Target sequence, an NTF2-related export protein from a flowering plant: MAETNKGRSEEEVARAFVNHYYHLFDNDRSSLSTLYNPTSLLTFEGQKIYGVEDIFNKLKQLPFDQCRHLISTVDSQPSSMAGGCGGILVFVSGSIQLHGEDHPLRFSQTFHLVPLPQGSFFIQNEMFRLNYG

Starting binder sequence, a minibinder of 79 residues: SRRISRRLERIVEMFKRARSNEEYDEAFRLLNEYARELRRRGIDDDEARIADQLVRYYRYPRRRGIRSQIKIILEIIDL

Structure prediction before any mutation:
């Protein structure tokens, strides 16, 4: 869809990515490392975490064993106006249901998806925040 | 974990040890006082922002006994 996605909106690519990401997160979190690159940056509640190894270790350590992400909104747009690499910005909001907790956590998350030569995407930048108030 | 002042560390520990609504609300009173002091002094560093966010993380979910949700939130944000 980047190259083969010229006839489809970035919205379709973004939604497919979001579905895949949270499916992996909720069901096979160890596989998330395949979505990152050595140059990737995650900002998690203000902490900057560089590179696929450190990002993966951070995500593994989160107390989200047996969680379910419930997505409320997905927005997307192209990341570059000119001379860019065909990236996609994705904004997600929703809630995280934790096993044994009565009330879900509210969150927002952004992804900057960058195409790979073989036509898939990796996460170049990501930000995550819990949303209260 | 993140680097925070001793004052904020003590407040965080009060939340972690809290078992009654009264204990949670006392920890919150101290947190809110501290956050307001930082704001009055015009301090807008990382600690001031963390304190303001913790105020919100407690106030919003406190209904229906979810005061304890602050404990999992503290773990999530590495405090």
């Amino acid at each position: 869809m980047a190259e083969t996605n010229k006839g489809r909106s970035e919205e379709e690519v973004a939604r497919a990515f979001v579905n895949h990401y949270y499916h992996l997160f909720d069901n096979d979190r160890s596989s998330l490392s395949t979505l990152y690159n050595p140059t990737s940056l995650l900002t998690f509640e203000g902490q900057k975490i560089y590179g696929v190894e450190d990002i993966f270790n951070k995500l593994k350590q989160l107390p989200f064993d047996q969680c379910r992400h419930l997505i409320s909104t997905v927005d997307s747009q192209p990341s570059s106006m000119a001379g860019g690499c065909g990236g996609i910005l994705v904004f997600v909001s929703g809630s995280i249901q934790l096993h044994g907790e009565d009330h879900p956590l509210r969150f927002s998350q952004t992804f900057h998806l960058v195409p790979l030569p073989q036509g898939s995407f990796f996460i170049q930048n990501e930000m995550f925040r819990l949303n209260y108030g | 974990s993140r680097r925070i002042s001793r004052r904020l560390e003590r407040i965080v520990e009060m939340f972690k040890r809290a078992r009654s609504n009264e204990e949670y609300d006392e920890a919150f009173r101290l947190l809110n006082e501290y956050a307001r002091e930082l704001r009055r002094r015009g301090i807008d560093d990382d600690e001031a922002r963390i304190a303001d966010q913790l105020v919100r993380y407690y106030r919003y979910p406190r209904r229906r006994g979810i005061r304890s949700q602050i404990k999992i939130i503290l773990e999530i944000i590495d405090l």

The site on the target combined a hydrophobic surface (Phe44, Pro63, Phe64, Leu98, Leu105 and Leu130) with loops bearing Glu45, Glu101, His103 and Tyr132. The binder met it mainly through helices 3 and 4, with Arg2 reaching the backbone of the target's Glu45. All structures and binding outcomes described here were computed, not measured. Each step altered the reference, meaning the best design so far, and was compared with it.

Step 1 paired R3N with I77M. The binder's Arg3 had no lasting contact with the target, while Ile77, in helix 4, lay against the target's Glu45. The variant was level with the reference by the score and was not kept. Asn3 stayed out of the interface and Met77 still met Glu45, suggesting that another nonpolar side chain could fill this place.

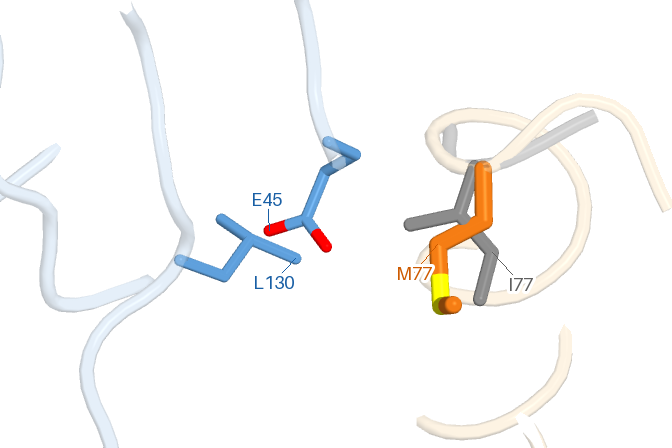
I77M beside the target's Glu45 and Leu130, with the old side chain gray, the new one orange and target residues blue, as in all close-ups. Only one of the repeated predictions is pictured each time, with dashes for its possible hydrogen bonds; the text follows the consensus of the predictions, so the two can differ.

Step 2 made Y57R in helix 3, where the tyrosine hydrogen-bonded to the target's Glu45 and rested on Leu130 and Tyr132. The result was far inferior by the score, and no reliable binding geometry emerged. A flexible, charged arginine probably could not replace a flat ring on that surface.

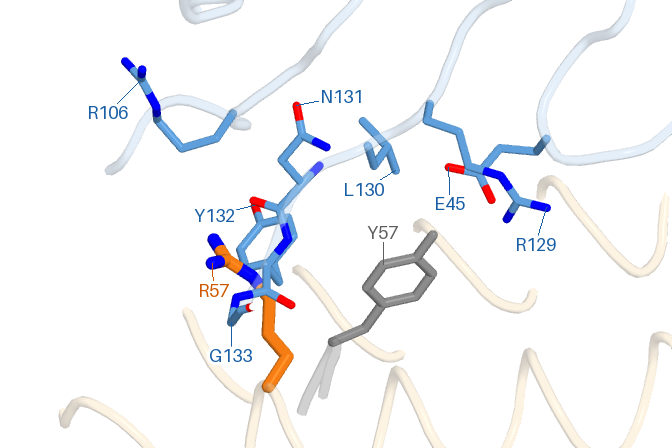
Y57R laid onto the earlier design's pose, near the target's Glu45, Leu130 and Tyr132.

Step 3 combined E75Y and I77K, replacing helix 4 residues that touched the target's Pro63 and Glu45, respectively. This variant was expected to be a much weaker binder. It could not be placed on the target with confidence, and the pairing left open which substitution was responsible.

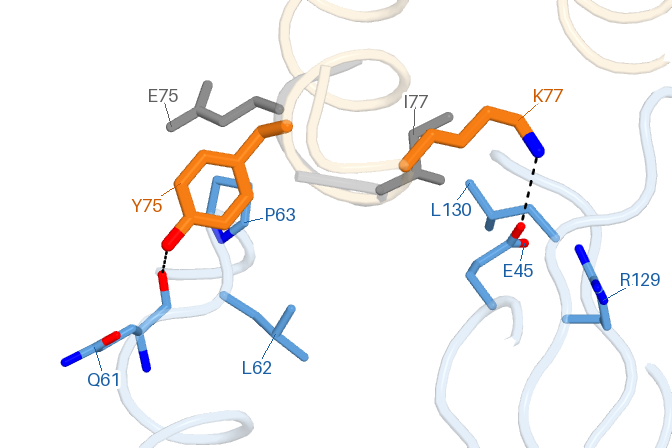
I77K and E75Y with the target's Glu45, Gln61 and Pro63.

Step 4 introduced I76R at a helix 4 residue nestled among the target's Phe44, Pro63 and Phe64. By the score it was far inferior, with no dependable pose. Burying a charge among nonpolar groups means giving up its surrounding water, a cost that likely applied here.

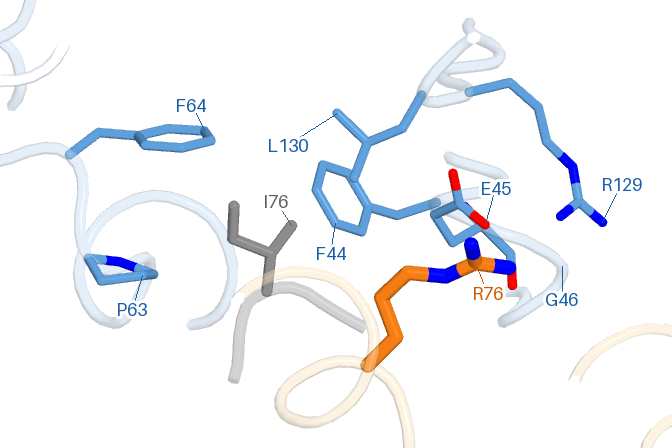
I76R laid onto the earlier design's pose, among the target's Phe44, Pro63 and Phe64.

In step 5, I77K was tried alone, again replacing the isoleucine next to the target's Glu45. A much weaker binder was expected, and the complex was left uncertain. The lysine was therefore enough to account for step 3. Although an opposite charge beside a glutamate looks attractive, the tolerance of methionine suggested that this position needed nonpolar character.

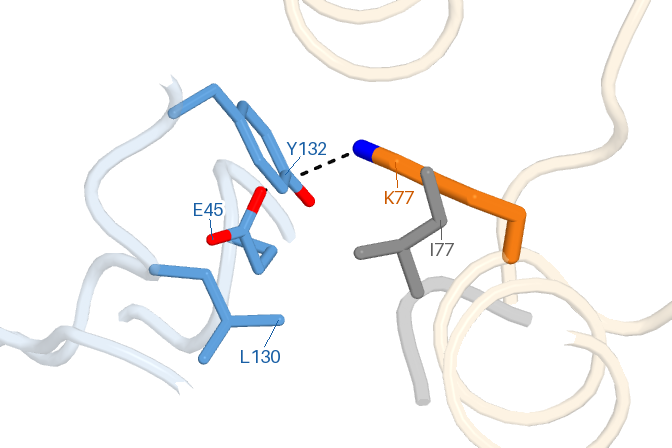
I77K near the target's Glu45, Leu130 and Tyr132.

Step 6 joined R56G to I76G. Arg56, in helix 3, only grazed the target's Tyr132, whereas Ile76 sat against Phe44, Pro63 and Phe64. The pair proved far inferior by the score and gave no trustworthy pose. Loss of the isoleucine's hydrophobic contacts was a plausible cause, but glycine also destabilizes helices, so either substitution could have contributed.

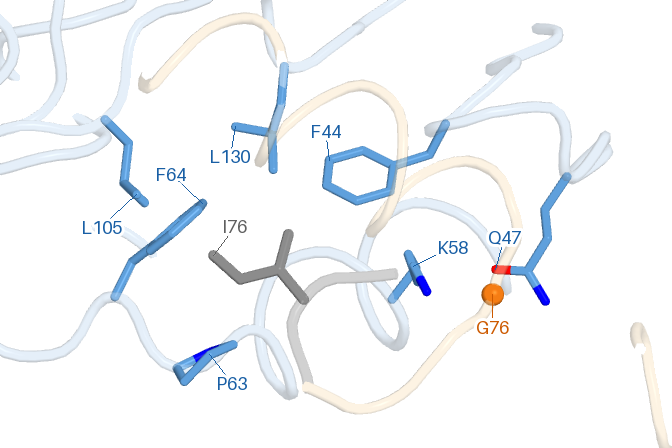
I76G laid onto the earlier design's pose, facing the target's Phe44, Pro63 and Phe64.

Step 7 made Q53R in helix 3, where the glutamine just brushed the target's Arg129. The variant was expected to be a stronger binder and became the reference. Arg53 formed a salt bridge with the target's Glu45 and a hydrogen bond to the backbone of Leu130, which apparently outweighed the like charge of nearby Arg129. Helix 4 adjusted as well: Ile76 gained the target's Leu130, and Ile72 traded Pro63 for Glu101.

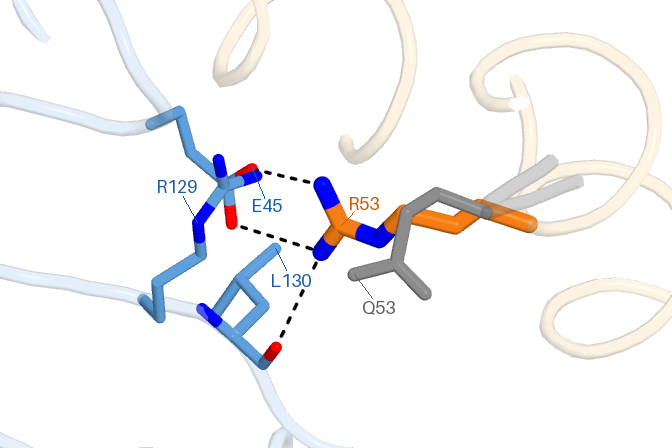
Q53R with the target's Glu45, Arg129 and Leu130.

Step 8 combined Y57H with I72L. Tyr57 now lay on the target's Leu130 and Tyr132, and Ile72, in helix 4, on Leu98 and Glu101. The score did not meaningfully separate this variant from the reference, which stayed. His57 kept only Tyr132, while Leu72 added Pro63 and Leu105. Nearby, the binder's Leu54, Arg56 and Arg64 gained contacts and Ile66 lost one. A loss at position 57 may have offset a gain at 72, though neither was isolated.

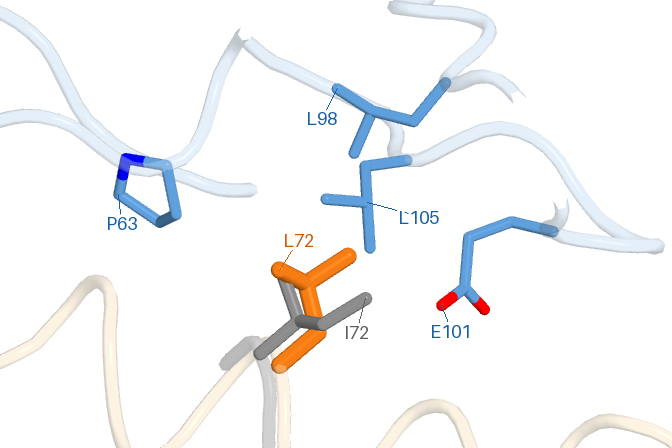
I72L among the target's Pro63, Leu98, Glu101 and Leu105.

Step 9 changed the same two residues, with the same prior contacts, through Y57K and I72Y. The design was expected to be a far weaker binder, and its position on the target was unresolved. Lysine echoed arginine at position 57 by replacing a ring with a charged chain, but the bulky tyrosine at 72 could also have interfered.

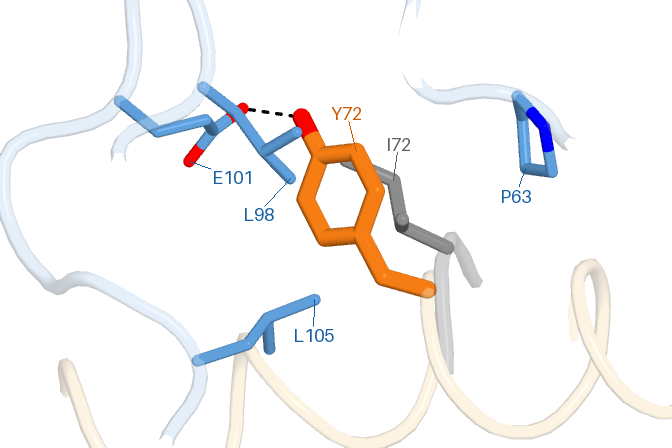
I72Y beside the target's Pro63, Leu98, Glu101 and Leu105.

Step 10 brought together V12I and Q69L. Val12, in helix 1, was outside the interface, while Gln69, in helix 4, hydrogen-bonded to the backbone of the target's His103 and touched Leu105. The outcome was far inferior by the score. Ile12 made no steady target contact, and Leu69 kept Leu105 but could not form the hydrogen bond. That missing bond was the likelier cause, although an effect of V12I on the fold was not excluded.

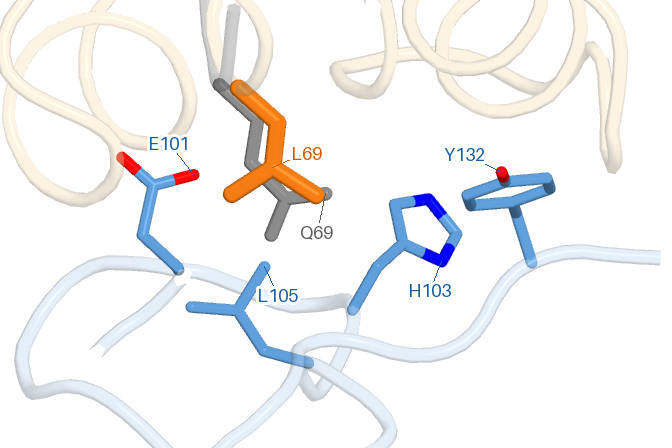
Q69L near the target's His103, Leu105 and Tyr132.

Step 11 applied I76R to the reference carrying Arg53, in which Ile76 touched the target's Leu130 as well as Phe44, Pro63 and Phe64. As in step 4, a much weaker binder was expected and no credible pose was found. The added salt bridge evidently could not compensate for a charge in this hydrophobic patch.

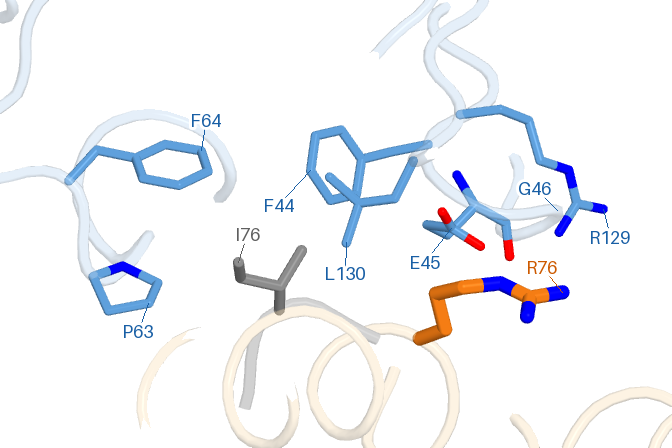
I76R laid onto the earlier design's pose, with the target's Phe44, Pro63, Phe64 and Leu130.

Step 12 tested E75Y by itself, at the glutamate resting against the target's Pro63. It was inferior by the score. Tyr75 retained Pro63 and added a hydrogen bond to the backbone of the target's Gln61, so the contacts did not explain the decline. An extra hydrogen bond did not guarantee a better prediction.

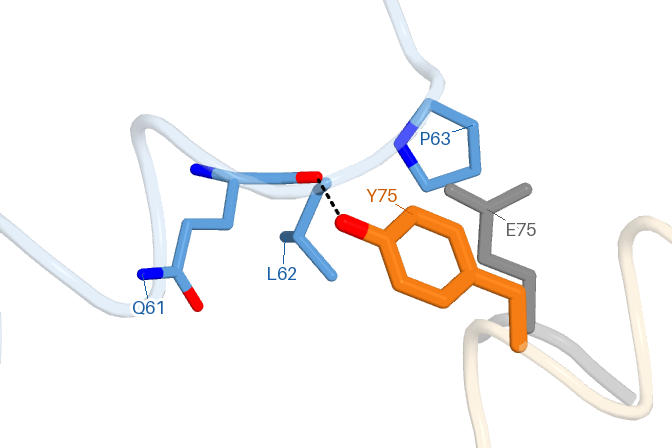
E75Y beside the target's Gln61, Leu62 and Pro63.

Step 13 paired D46E in helix 3 with S68K in helix 4, neither position having a persistent contact with the target. The variant was expected to be a weaker binder. The new side chains also stayed clear, but the binder's Arg2 lost its hydrogen bond to the backbone of the target's Glu45, hinting at an indirect shift that could not be assigned to either substitution.

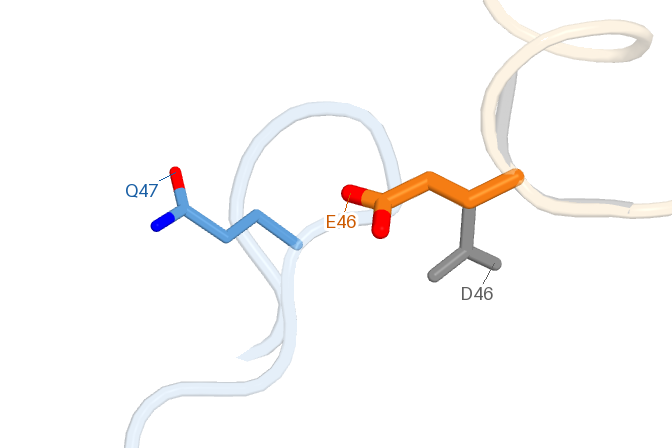
D46E near the target's Gln47, with the old binder laid onto the new pose.

Step 14 made I72F, replacing the isoleucine against the target's Leu98 and Glu101. The score placed it as inferior to the reference. Phe72 touched those same residues without reaching the additional ones that leucine had, and the binder's Arg56 picked up the target's Gly133. The contacts offered no clear explanation, though a rigid ring may have fitted less well than a branched aliphatic chain.

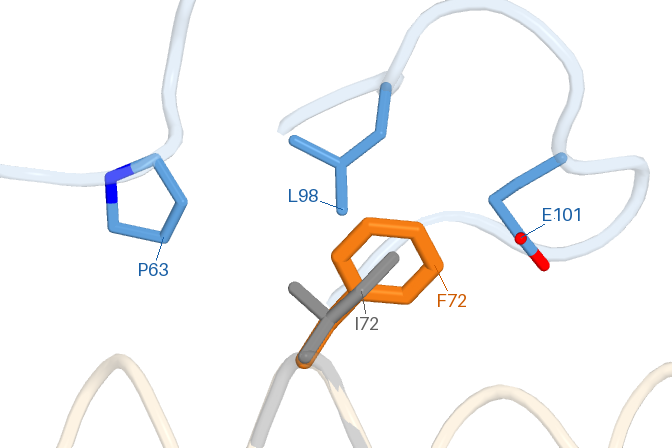
I72F with the target's Pro63, Leu98 and Glu101.

Step 15 combined L30A and P61L. Leu30, in helix 2, made no regular contact with the target, and Pro61, in helix 3, leaned on the target's His103. The variant was superior by the score, and both substitutions were carried forward. Neither new residue held a target contact, so the interface did not account for the gain. Removing a proline may have relaxed the end of helix 3, but L30A could equally have mattered.

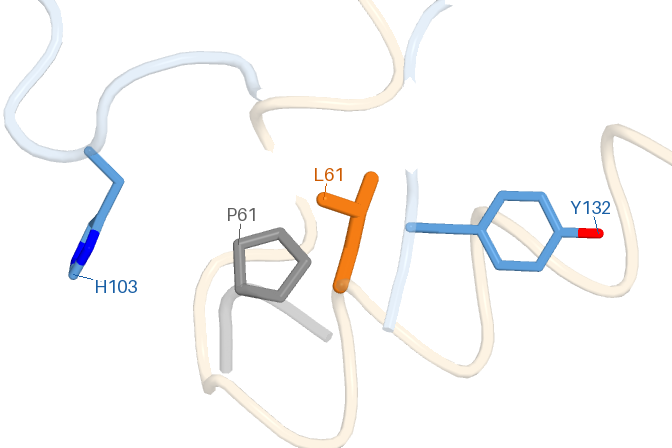
P61L near the target's His103 and Tyr132.

Step 16 joined I72L to D78G. In this reference Ile72 touched the target's Pro63 and Leu98, while Asp78, in the terminal loop, only skimmed Gln47, Lys58 and Gln61. The variant was expected to be a stronger binder and became the reference. Leu72 extended its reach to the target's Glu101 and Leu105, and Gly78 had no steady contact. The broader packing, also seen in step 8, was a plausible reason, although removing the aspartate might have helped too.

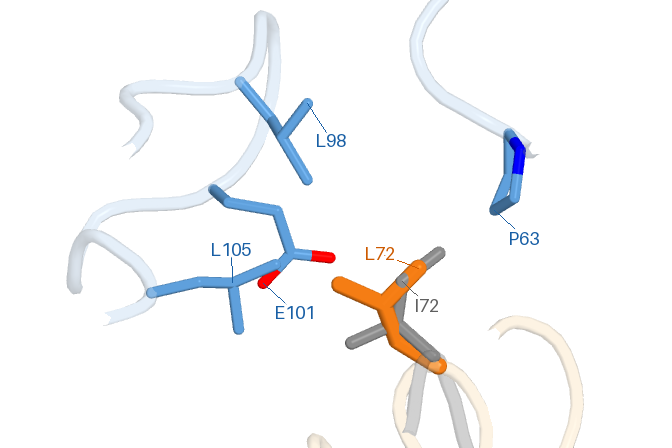
I72L against the target's Pro63, Leu98, Glu101 and Leu105.

The best design overall thus carried L30A, Q53R, P61L, I72L and D78G. It was far superior to the start by the score, and its interface was predicted with confidence.

Final binder sequence: SRRISRRLERIVEMFKRARSNEEYDEAFRALNEYARELRRRGIDDDEARIADRLVRYYRYLRRRGIRSQIKLILEIIGL

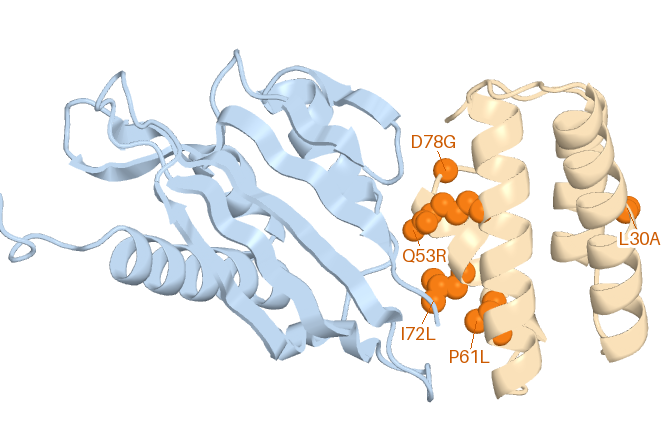
The whole final complex, with the target pale blue, the binder pale orange and side chains that differ from the start shown as orange spheres.

For this target, the predictions favored a binder with a largely aliphatic face on helix 4. Ile76 covered the target's Phe44, Pro63, Phe64 and Leu130, supported by Ile73 against Leu130 and a nonpolar residue at 77 beside Glu45. Leucine at 72 spanned the target's Pro63, Leu98, Glu101 and Leu105, though its benefit was never isolated. On helix 3, a ring at 57 was favored against the target's Tyr132, alongside the binder's untested Tyr60. Around these contacts, the preferred polar groups were Arg53, pairing with the target's Glu45 and the Leu130 backbone, and probably Gln69 and Arg2, bonding to the target's backbone at His103 and Glu45, respectively.

The predictions argued against long, positively charged side chains at binder positions 57, 76 and 77, and against aromatic rings at 72 and 75. Less certainly, they disfavored glycines in the contacting helices and loss of the amide at 69. Positive charge was favored where it could reach the target's Glu45 without displacing a hydrophobic contact.